# Side chains at the interface of a minibinder and a DUF4440 protein

The target is a DUF4440 domain-containing protein from Chloroflexota: MSADPNIDEIVHRHGKAIVSMDIGQIMTDLMPEAMTKLQQAAGGGAAVQIHSYELLGHTRDGEDEVYDVKYIGPQSFTVRARWRRFGSEWKIADADIIARD

The starting design is a minibinder of 94 residues: NPEVDRLIRKIKRLVRQLIAATDAAERERLKEAIKRTMNEVFSIAHALYIPALGDDSPQGPADKALFKAVFDALQEAGKAVQESDKAYLEAQSQ

In silico complex, binder last:
């Protein structure tokens, strides 16, 4: 059994947290370096309501699970999130904005 | 902003309690309290931040600075929670 069946559920939990602006859950999922990187890429801008999210793709890269997620709102953007196992939990170890609409 | 200051102090207190806690159920309770308090203070700072983006707001610079300070404090607290979990897991593996 090479894939952890929980990772898709955890990715969905994170997407729902973004839509609901659940900052506590968002920060639980993000390693500090990934959070800083996304904050810098967003330019410190106004928090815009994210209405929904869409999983675009998933790739295993060694022990990492890499997901491309589109966040849909007045301005849509796509994040490539690198999830890495940390004990019994999955956390985002790296993230990049790879598209903006 | 006195309410924001109070909530940030509460987060710091809860993080100190988490670092000292060895019981798994108590740690989960503390982590949930930290998340809820983060959401509370973020909501206050965010509500001030949106109007501050207007060029005509005399409070704009102060409210933007407050939001950044809150975000930085939440990031620091989140890092401390992550480091506490790492230490806890290492202790469990002995």
């Amino acid at each position: 059994m090479s894939a952890d069946p929980n990772i898709d559920e955890i990715v969905h939990r994170h997407g729902k947290a973004i839509v609901s602006m659940d900052i506590g859950q968002i920060m639980t999922d993000l390693m500090p370096e990934a959070m800083t990187k996304l904050q810098q890429a967003a330019g410190g801008g106004a928090a815009v309501q994210i209405h929904s999210y869409e999983l675009l793709g998933h790739t295993r890269d060694g022990e990492d699970e890499v997901y491309d997620v589109k966040y849909i709102g007045p301005q849509s953007f796509t994040v490539r999130a690198r999830w890495r196992r940390f004990g019994s939990e999955w956390k985002i170890a790296d993230a990049d904005i790879i598209a903006r609409d | 902003n006195p309410e924001v200051d109070r909530l940030i102090r509460k987060i710091k207190r809860l993080v100190r309690q988490l670092i000292a806690a060895t019981d798994a159920a108590e740690r989960e309770r503390l982590k949930e309290a930290i998340k809820r308090t983060m959401n509370e203070v973020f909501s206050i700072a965010h509500a001030l931040y949106i109007p501050a983006l207007g060029d005509d707001s005399p409070q704009g610079p102060a409210d933007k600075a407050l939001f950044k300070a809150v975000f930085d404090a939440l990031q620091e607290a989140g890092k401390a929670v992550q480091e506490s979990d790492k230490a806890y897991l290492e202790a469990q593996s002995q």

The site is largely helical. Target residues I23, M27, P32 and M35 offer nonpolar surface, D22, Q25, T28 and Q39 supply polar groups, and F86 and K91 contribute from the strands. The binder meets it with helix 2, which lies against target M21 through Q25, and helix 3, which reaches from target I23 and Q39 to P32 and K91.

Every structure and outcome here is a prediction, and none comes from a binding experiment. Each mutant is made from the best design so far, the incumbent, and compared with it.

1. The mutations are K to Y at position 31 and L to W at position 74. Binder K31, on helix 2, has no lasting contact with the target, while L74, on helix 3, rests against target I23. The mutant is expected to be a far weaker binder. It has no reliable modelled pose, so there are no new contacts to read. Tryptophan may be too bulky here, but the two mutations cannot be judged separately.

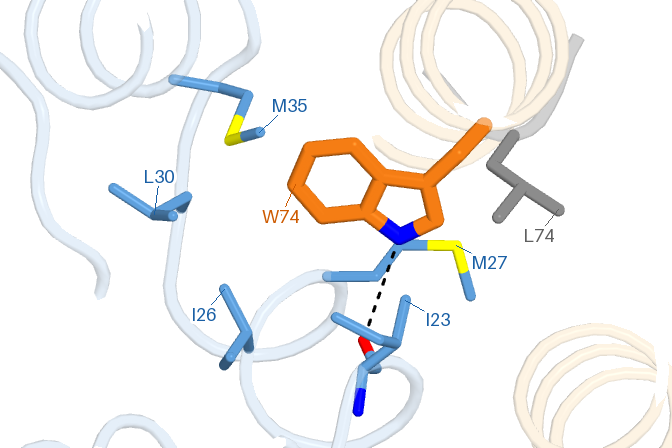
L to W at position 74 near target I23, M27 and M35, with the old side chain gray, the new one orange and target residues blue. Each close-up shows one of several predicted models, with close polar atoms joined by dashes; only those that persist from model to model count as bonds in the text.

2. K to M at position 35 replaces a helix 2 lysine that touches target G24 and hydrogen bonds to Q25. The change is predicted to be damaging. Methionine lies against both target residues but makes no hydrogen bond, which suggests that lysine's polar tip contributes something a nonpolar chain of similar length cannot.

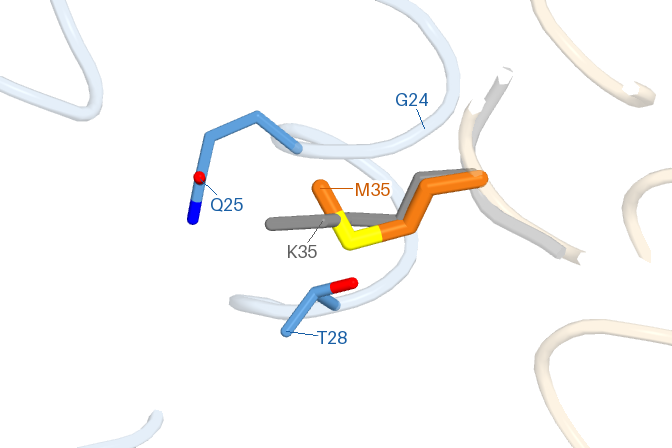
K to M at position 35, with target G24, Q25 and T28.

3. This mutant combines K to V at position 79 with K to Y at position 86, both on helix 3. Binder K79 leans on target P32, and K86 has no regular partner. Predicted binding is much weaker. The complex cannot be placed with confidence, so contacts offer no explanation. Valine's modest helix propensity is one possible factor, though either mutation could be responsible.

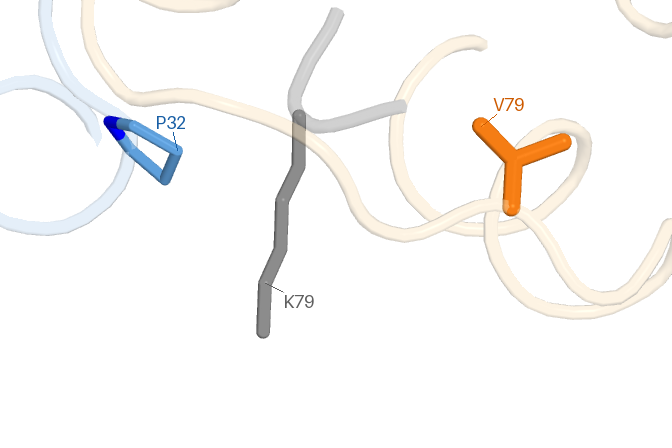
K to V at position 79 beside target P32, with the mutant laid onto the incumbent's pose.

4. Q to V at position 75 alters a helix 3 glutamine that only grazes target M27, M35 and Q39. The mutant is expected to be a far stronger binder and becomes the incumbent, so V75 is carried forward. Valine settles against target M35 and Q39, and a compact nonpolar group probably suits this methionine-lined surface better than an amide that is costly to remove from water. Elsewhere, binder D72 gains a hydrogen bond to target Q39, and binder Y49 meets target V48.

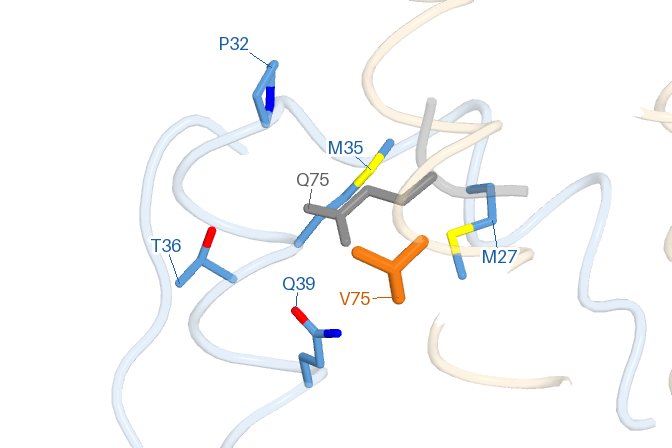
Q to V at position 75, facing target M27, M35 and Q39.

5. V to L at position 75 comes with Q to K at position 82. In the incumbent, V75 contacts target M35 and Q39. Binder Q82, further along helix 3, hydrogen bonds to the target backbone at M27, T28 and L30 and to K91, and also touches P32. The pair is predicted to be severely damaging. Leucine adds contact with target M27, while lysine loses the bonds to L30 and K91 and puts its positive charge near K91. Repulsion is a plausible cause, although leucine may share the blame.

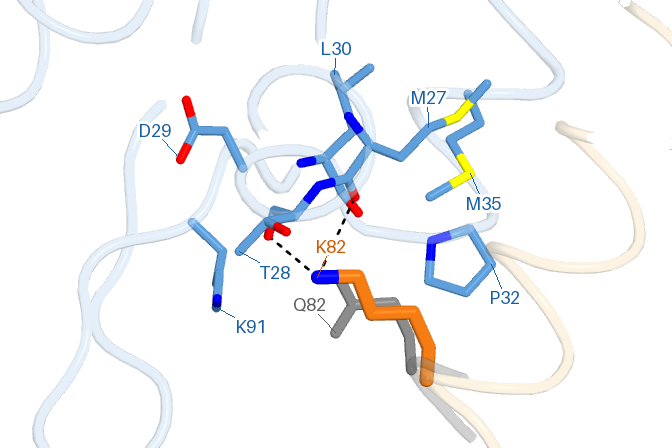
Q to K at position 82, among target M27, T28, L30, P32 and K91.

6. K to E at position 79 reverses the charge of a residue that now lies along target P32 and M35 and hydrogen bonds to T36. A weaker binder is expected. Glutamate keeps only the P32 contact, and binder D72 and V75 both lose touch with target Q39. Its shorter chain and carboxylate are probably a poor cover for this nonpolar patch.

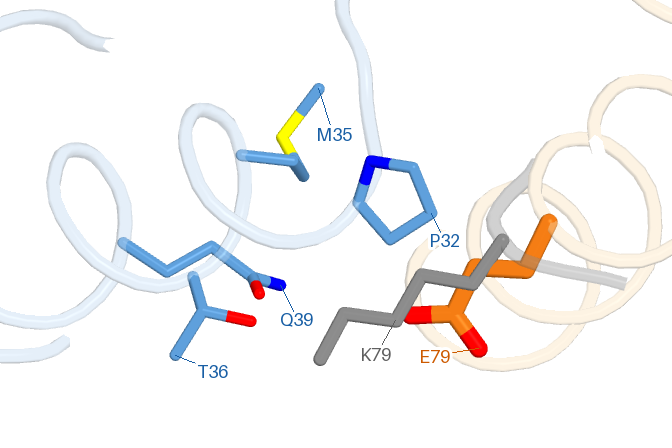
K to E at position 79, with target P32, M35 and T36.

7. Here the mutations are V to L at position 75 and G to F at position 78. Binder V75 sits against target M35 and Q39, while G78, a turn along helix 3, just brushes M35. The mutant is expected to be a much weaker binder. Phenylalanine reaches target M27, T28 and P32, but leucine retains only M35. A ring in place of glycine may wedge the helices apart despite its new contacts, though its effect is not isolated.

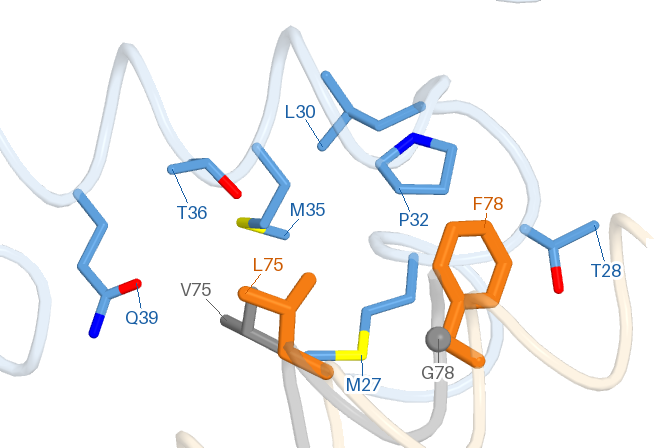
V to L at position 75 and G to F at position 78, opposite target M27, T28, P32, M35 and Q39.

8. K to L at position 79 replaces the lysine that contacts target P32, M35 and T36. It is predicted to be tolerated, with no clear gain, and the incumbent stays. Leucine keeps P32 and M35 while giving up the T36 hydrogen bond. Set beside the glutamate result, this suggests that nonpolar coverage matters more than positive charge. Other shifts, including a new salt bridge from binder K31 to target E89, may also compensate.

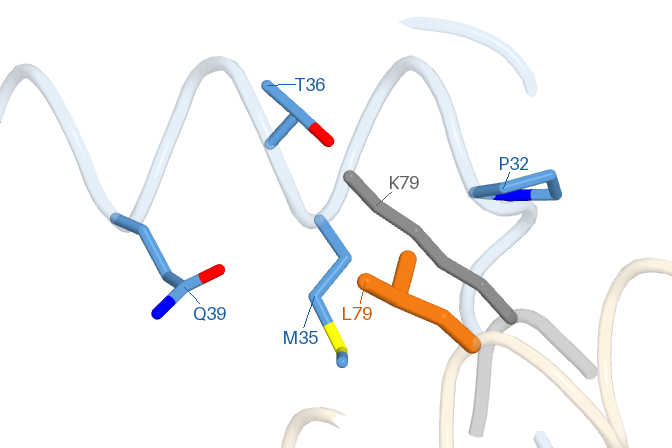
L in place of K at position 79, beside target P32, M35 and T36.

9. D to T at position 72 changes the helix 3 aspartate that hydrogen bonds to target Q39. Predicted binding is about the same, and the mutation is not kept. Threonine hardly reaches Q39, so that bond seems to add little. The contact between binder Y49 and target V48 also disappears without evident cost.

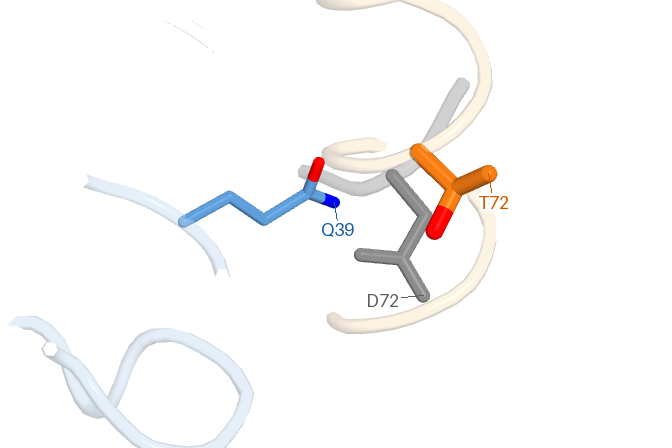
D to T at position 72, next to target Q39.

10. F to D at position 71 is paired with L to Y at position 74. On helix 3, F71 touches target Q39 and L74 touches target I23. Together the mutations are predicted to be highly damaging. Aspartate finds no stable partner, whereas tyrosine spreads over target I23, M27 and M35 and hydrogen bonds to the M27 backbone. Binder D72 and V75 also let go of target Q39. Loss of the ring at 71, crowding at 74, or both could account for the drop.

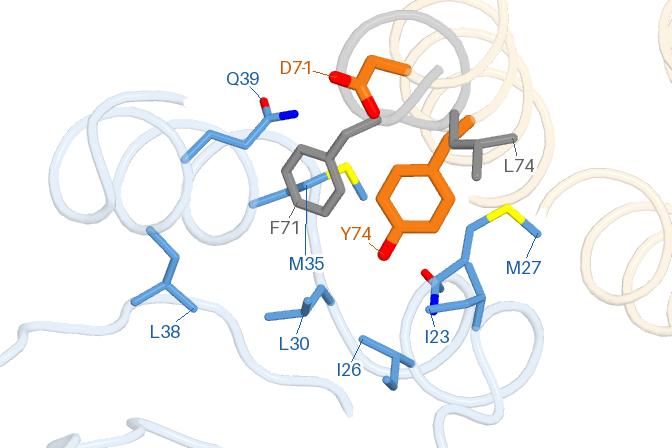
F to D at position 71 and L to Y at position 74, with target I23, M27, M35 and Q39.

11. Q to R at position 82 replaces the glutamine that hydrogen bonds to the target backbone and to target K91. This mutant is expected to be a far weaker binder. Arginine keeps backbone bonds to target T28 and L30, but loses those to M27 and K91 and brings a like charge close to K91. With no second mutation involved, this supports the idea that repulsion also hurts the lysine in mutant 5.

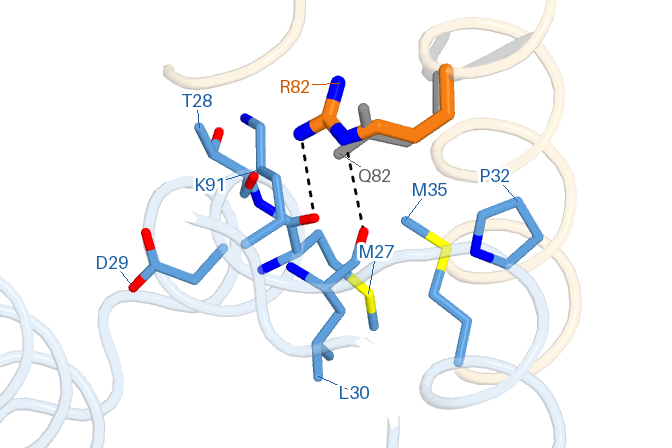
Q to R at position 82, near target T28, L30, P32 and K91.

12. F to N at position 42 is combined with K to E at position 79. Binder F42, on helix 2, covers target M21 and I23, and K79 meets target P32, M35 and T36. The predicted damage is large. Asparagine holds only I23, and glutamate merely skims target M35 and Q39. The drop exceeds that for glutamate alone, which points to an added cost from losing the aromatic ring.

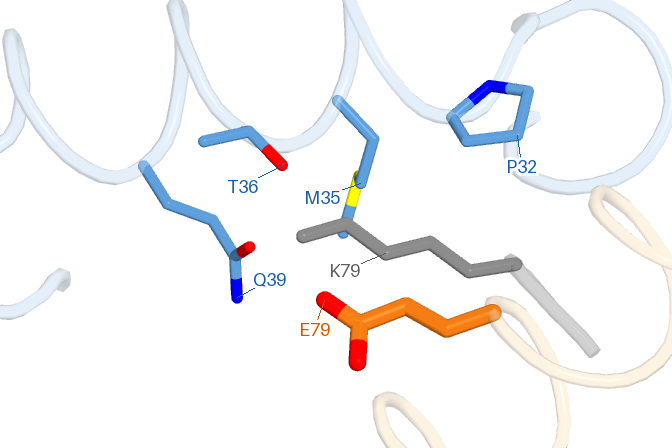
K to E at position 79, shown with target P32, M35, T36 and Q39.

13. F to D at position 42 puts an acid in place of the ring that lies against target M21 and I23. A much weaker binder is expected. Aspartate touches only I23, and farther away binder Q82 loses its hydrogen bond to target K91. Holding a small charged group against hydrophobic side chains is likely to be costly.

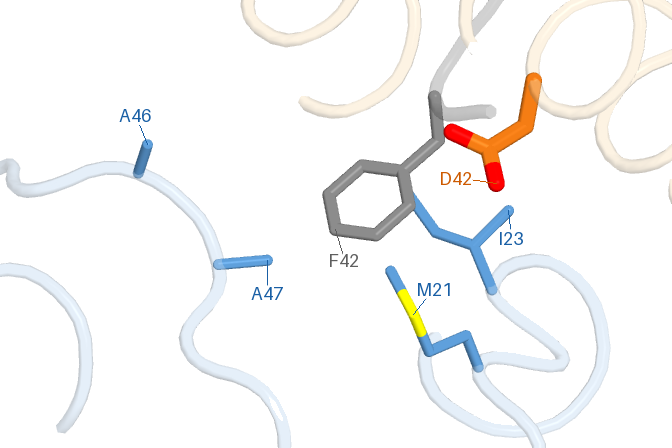
F to D at position 42, with target M21, I23, A46 and A47.

14. F to Q at position 42 swaps the same ring, over target M21 and I23, for a neutral amide. It is predicted to be strongly damaging. Glutamine likewise contacts I23 alone, so charge cannot be the whole problem. Asparagine, aspartate and glutamine are all smaller and more polar than phenylalanine, and the position appears to need hydrophobic bulk.

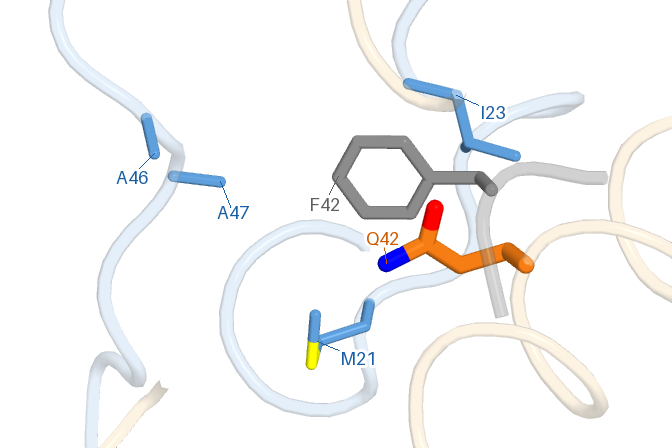
F to Q at position 42, beside target M21 and I23.

15. H to R at position 46 changes a helix 2 histidine that rests on target M21. The mutation is predicted to be tolerated, leaving the incumbent in place. Arginine preserves the M21 contact and adds a hydrogen bond to target Q49. Competition from water and the cost of ordering a flexible side chain may cancel the value of that bond.

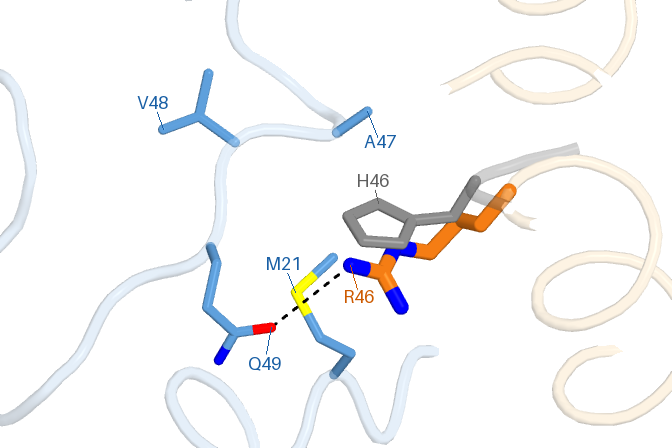
H to R at position 46, with target M21 and Q49.

16. L to I at position 74 accompanies Q to Y at position 82. Binder L74 contacts target I23, while Q82 hydrogen bonds to target K91 and the backbone of M27, T28 and L30. The pair is predicted to be advantageous, and both mutations join V75 in the new incumbent. Isoleucine touches target M27 as well as I23. Tyrosine gives up the hydrogen bonds and lies against target M31, P32, F86 and K91, and binder D85 also meets target F86. Broader nonpolar contact probably outweighs the lost bonds, although neither mutation can be credited alone. Binder F42 loses target M21 here, so that particular contact seems dispensable.

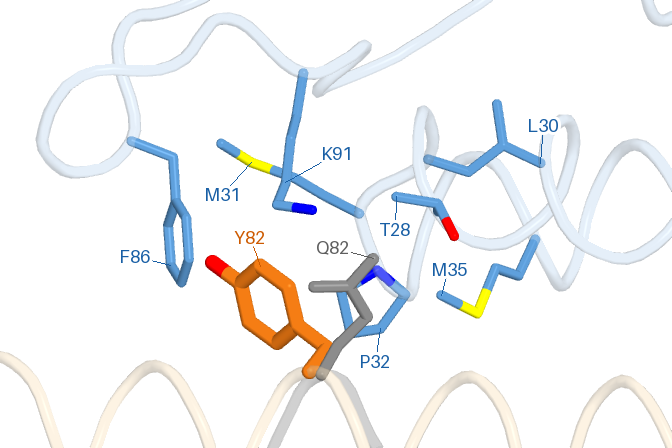
Q to Y at position 82, among target M31, P32, F86 and K91.

17. Y to F at position 82 comes with L to Y at position 89. Binder Y82 contacts target M31, P32, F86 and K91, and L89, near the end of helix 3, touches target F86. The mutant is expected to bind about as well as the incumbent, which stays. Both new side chains keep the same partners, suggesting that the ring at 82 matters more than its hydroxyl.

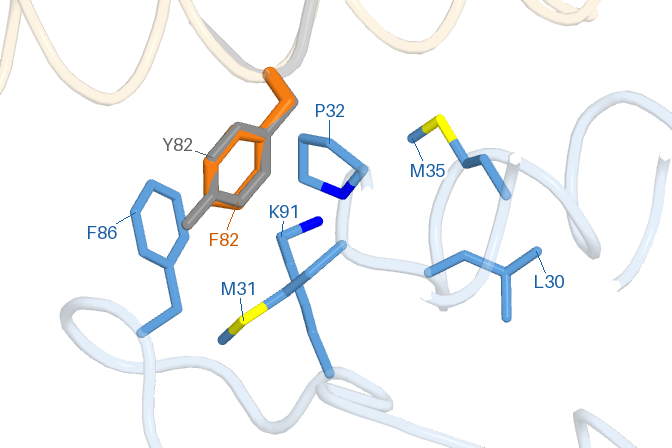
Y to F at position 82, with target M31, P32, F86 and K91.

The best design overall is mutant 16, which is expected to be a far stronger binder than the start and has a confidently predicted interface. It carries L to I at position 74, Q to V at position 75 and Q to Y at position 82.

Its sequence is: NPEVDRLIRKIKRLVRQLIAATDAAERERLKEAIKRTMNEVFSIAHALYIPALGDDSPQGPADKALFKAVFDAIVEAGKAVYESDKAYLEAQSQ

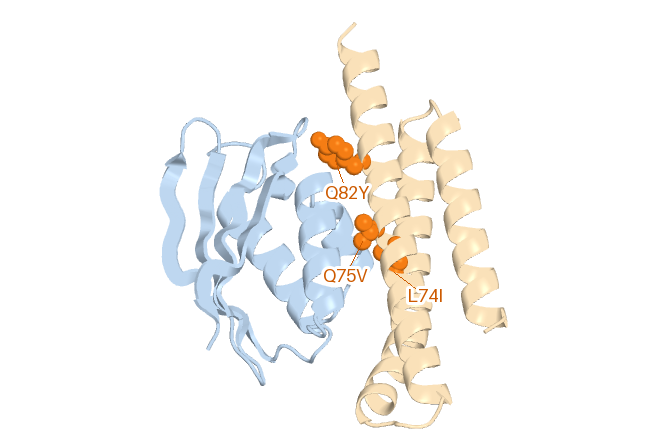
The whole final complex, with the target pale blue, the binder pale orange and the side chains that differ from the start as orange spheres.

Against this target, the predictions favor a closely fitted, mostly nonpolar face on helix 3. Compact branched side chains at binder positions 74 and 75 cover target I23, M27 and M35, with valine at 75 the clearest single gain. Binder F71 adjoins them, against target I23, L38, Q39 and A42. At 82, an uncharged aromatic ring, seen only alongside I74, suits the patch formed by target M31, P32, F86 and K91. Position 79 accepts lysine or leucine, either of which lays hydrocarbon over target P32 and M35.

On helix 2, the predictions favor phenylalanine at 42 against target I23, and lysine at 35 for its hydrogen bond to target Q25. Binder N39 bonds to target D22 and the backbone of I23 and G24, though no mutant tests it. Binder positions 46 and 72 allow some variation.

The predictions argue against a positive charge at binder position 82, glutamate at 79 and smaller polar residues at 42. Large rings at 74 or 78, leucine at 75 and aspartate at 71 also call for caution, although each appears only alongside another mutation.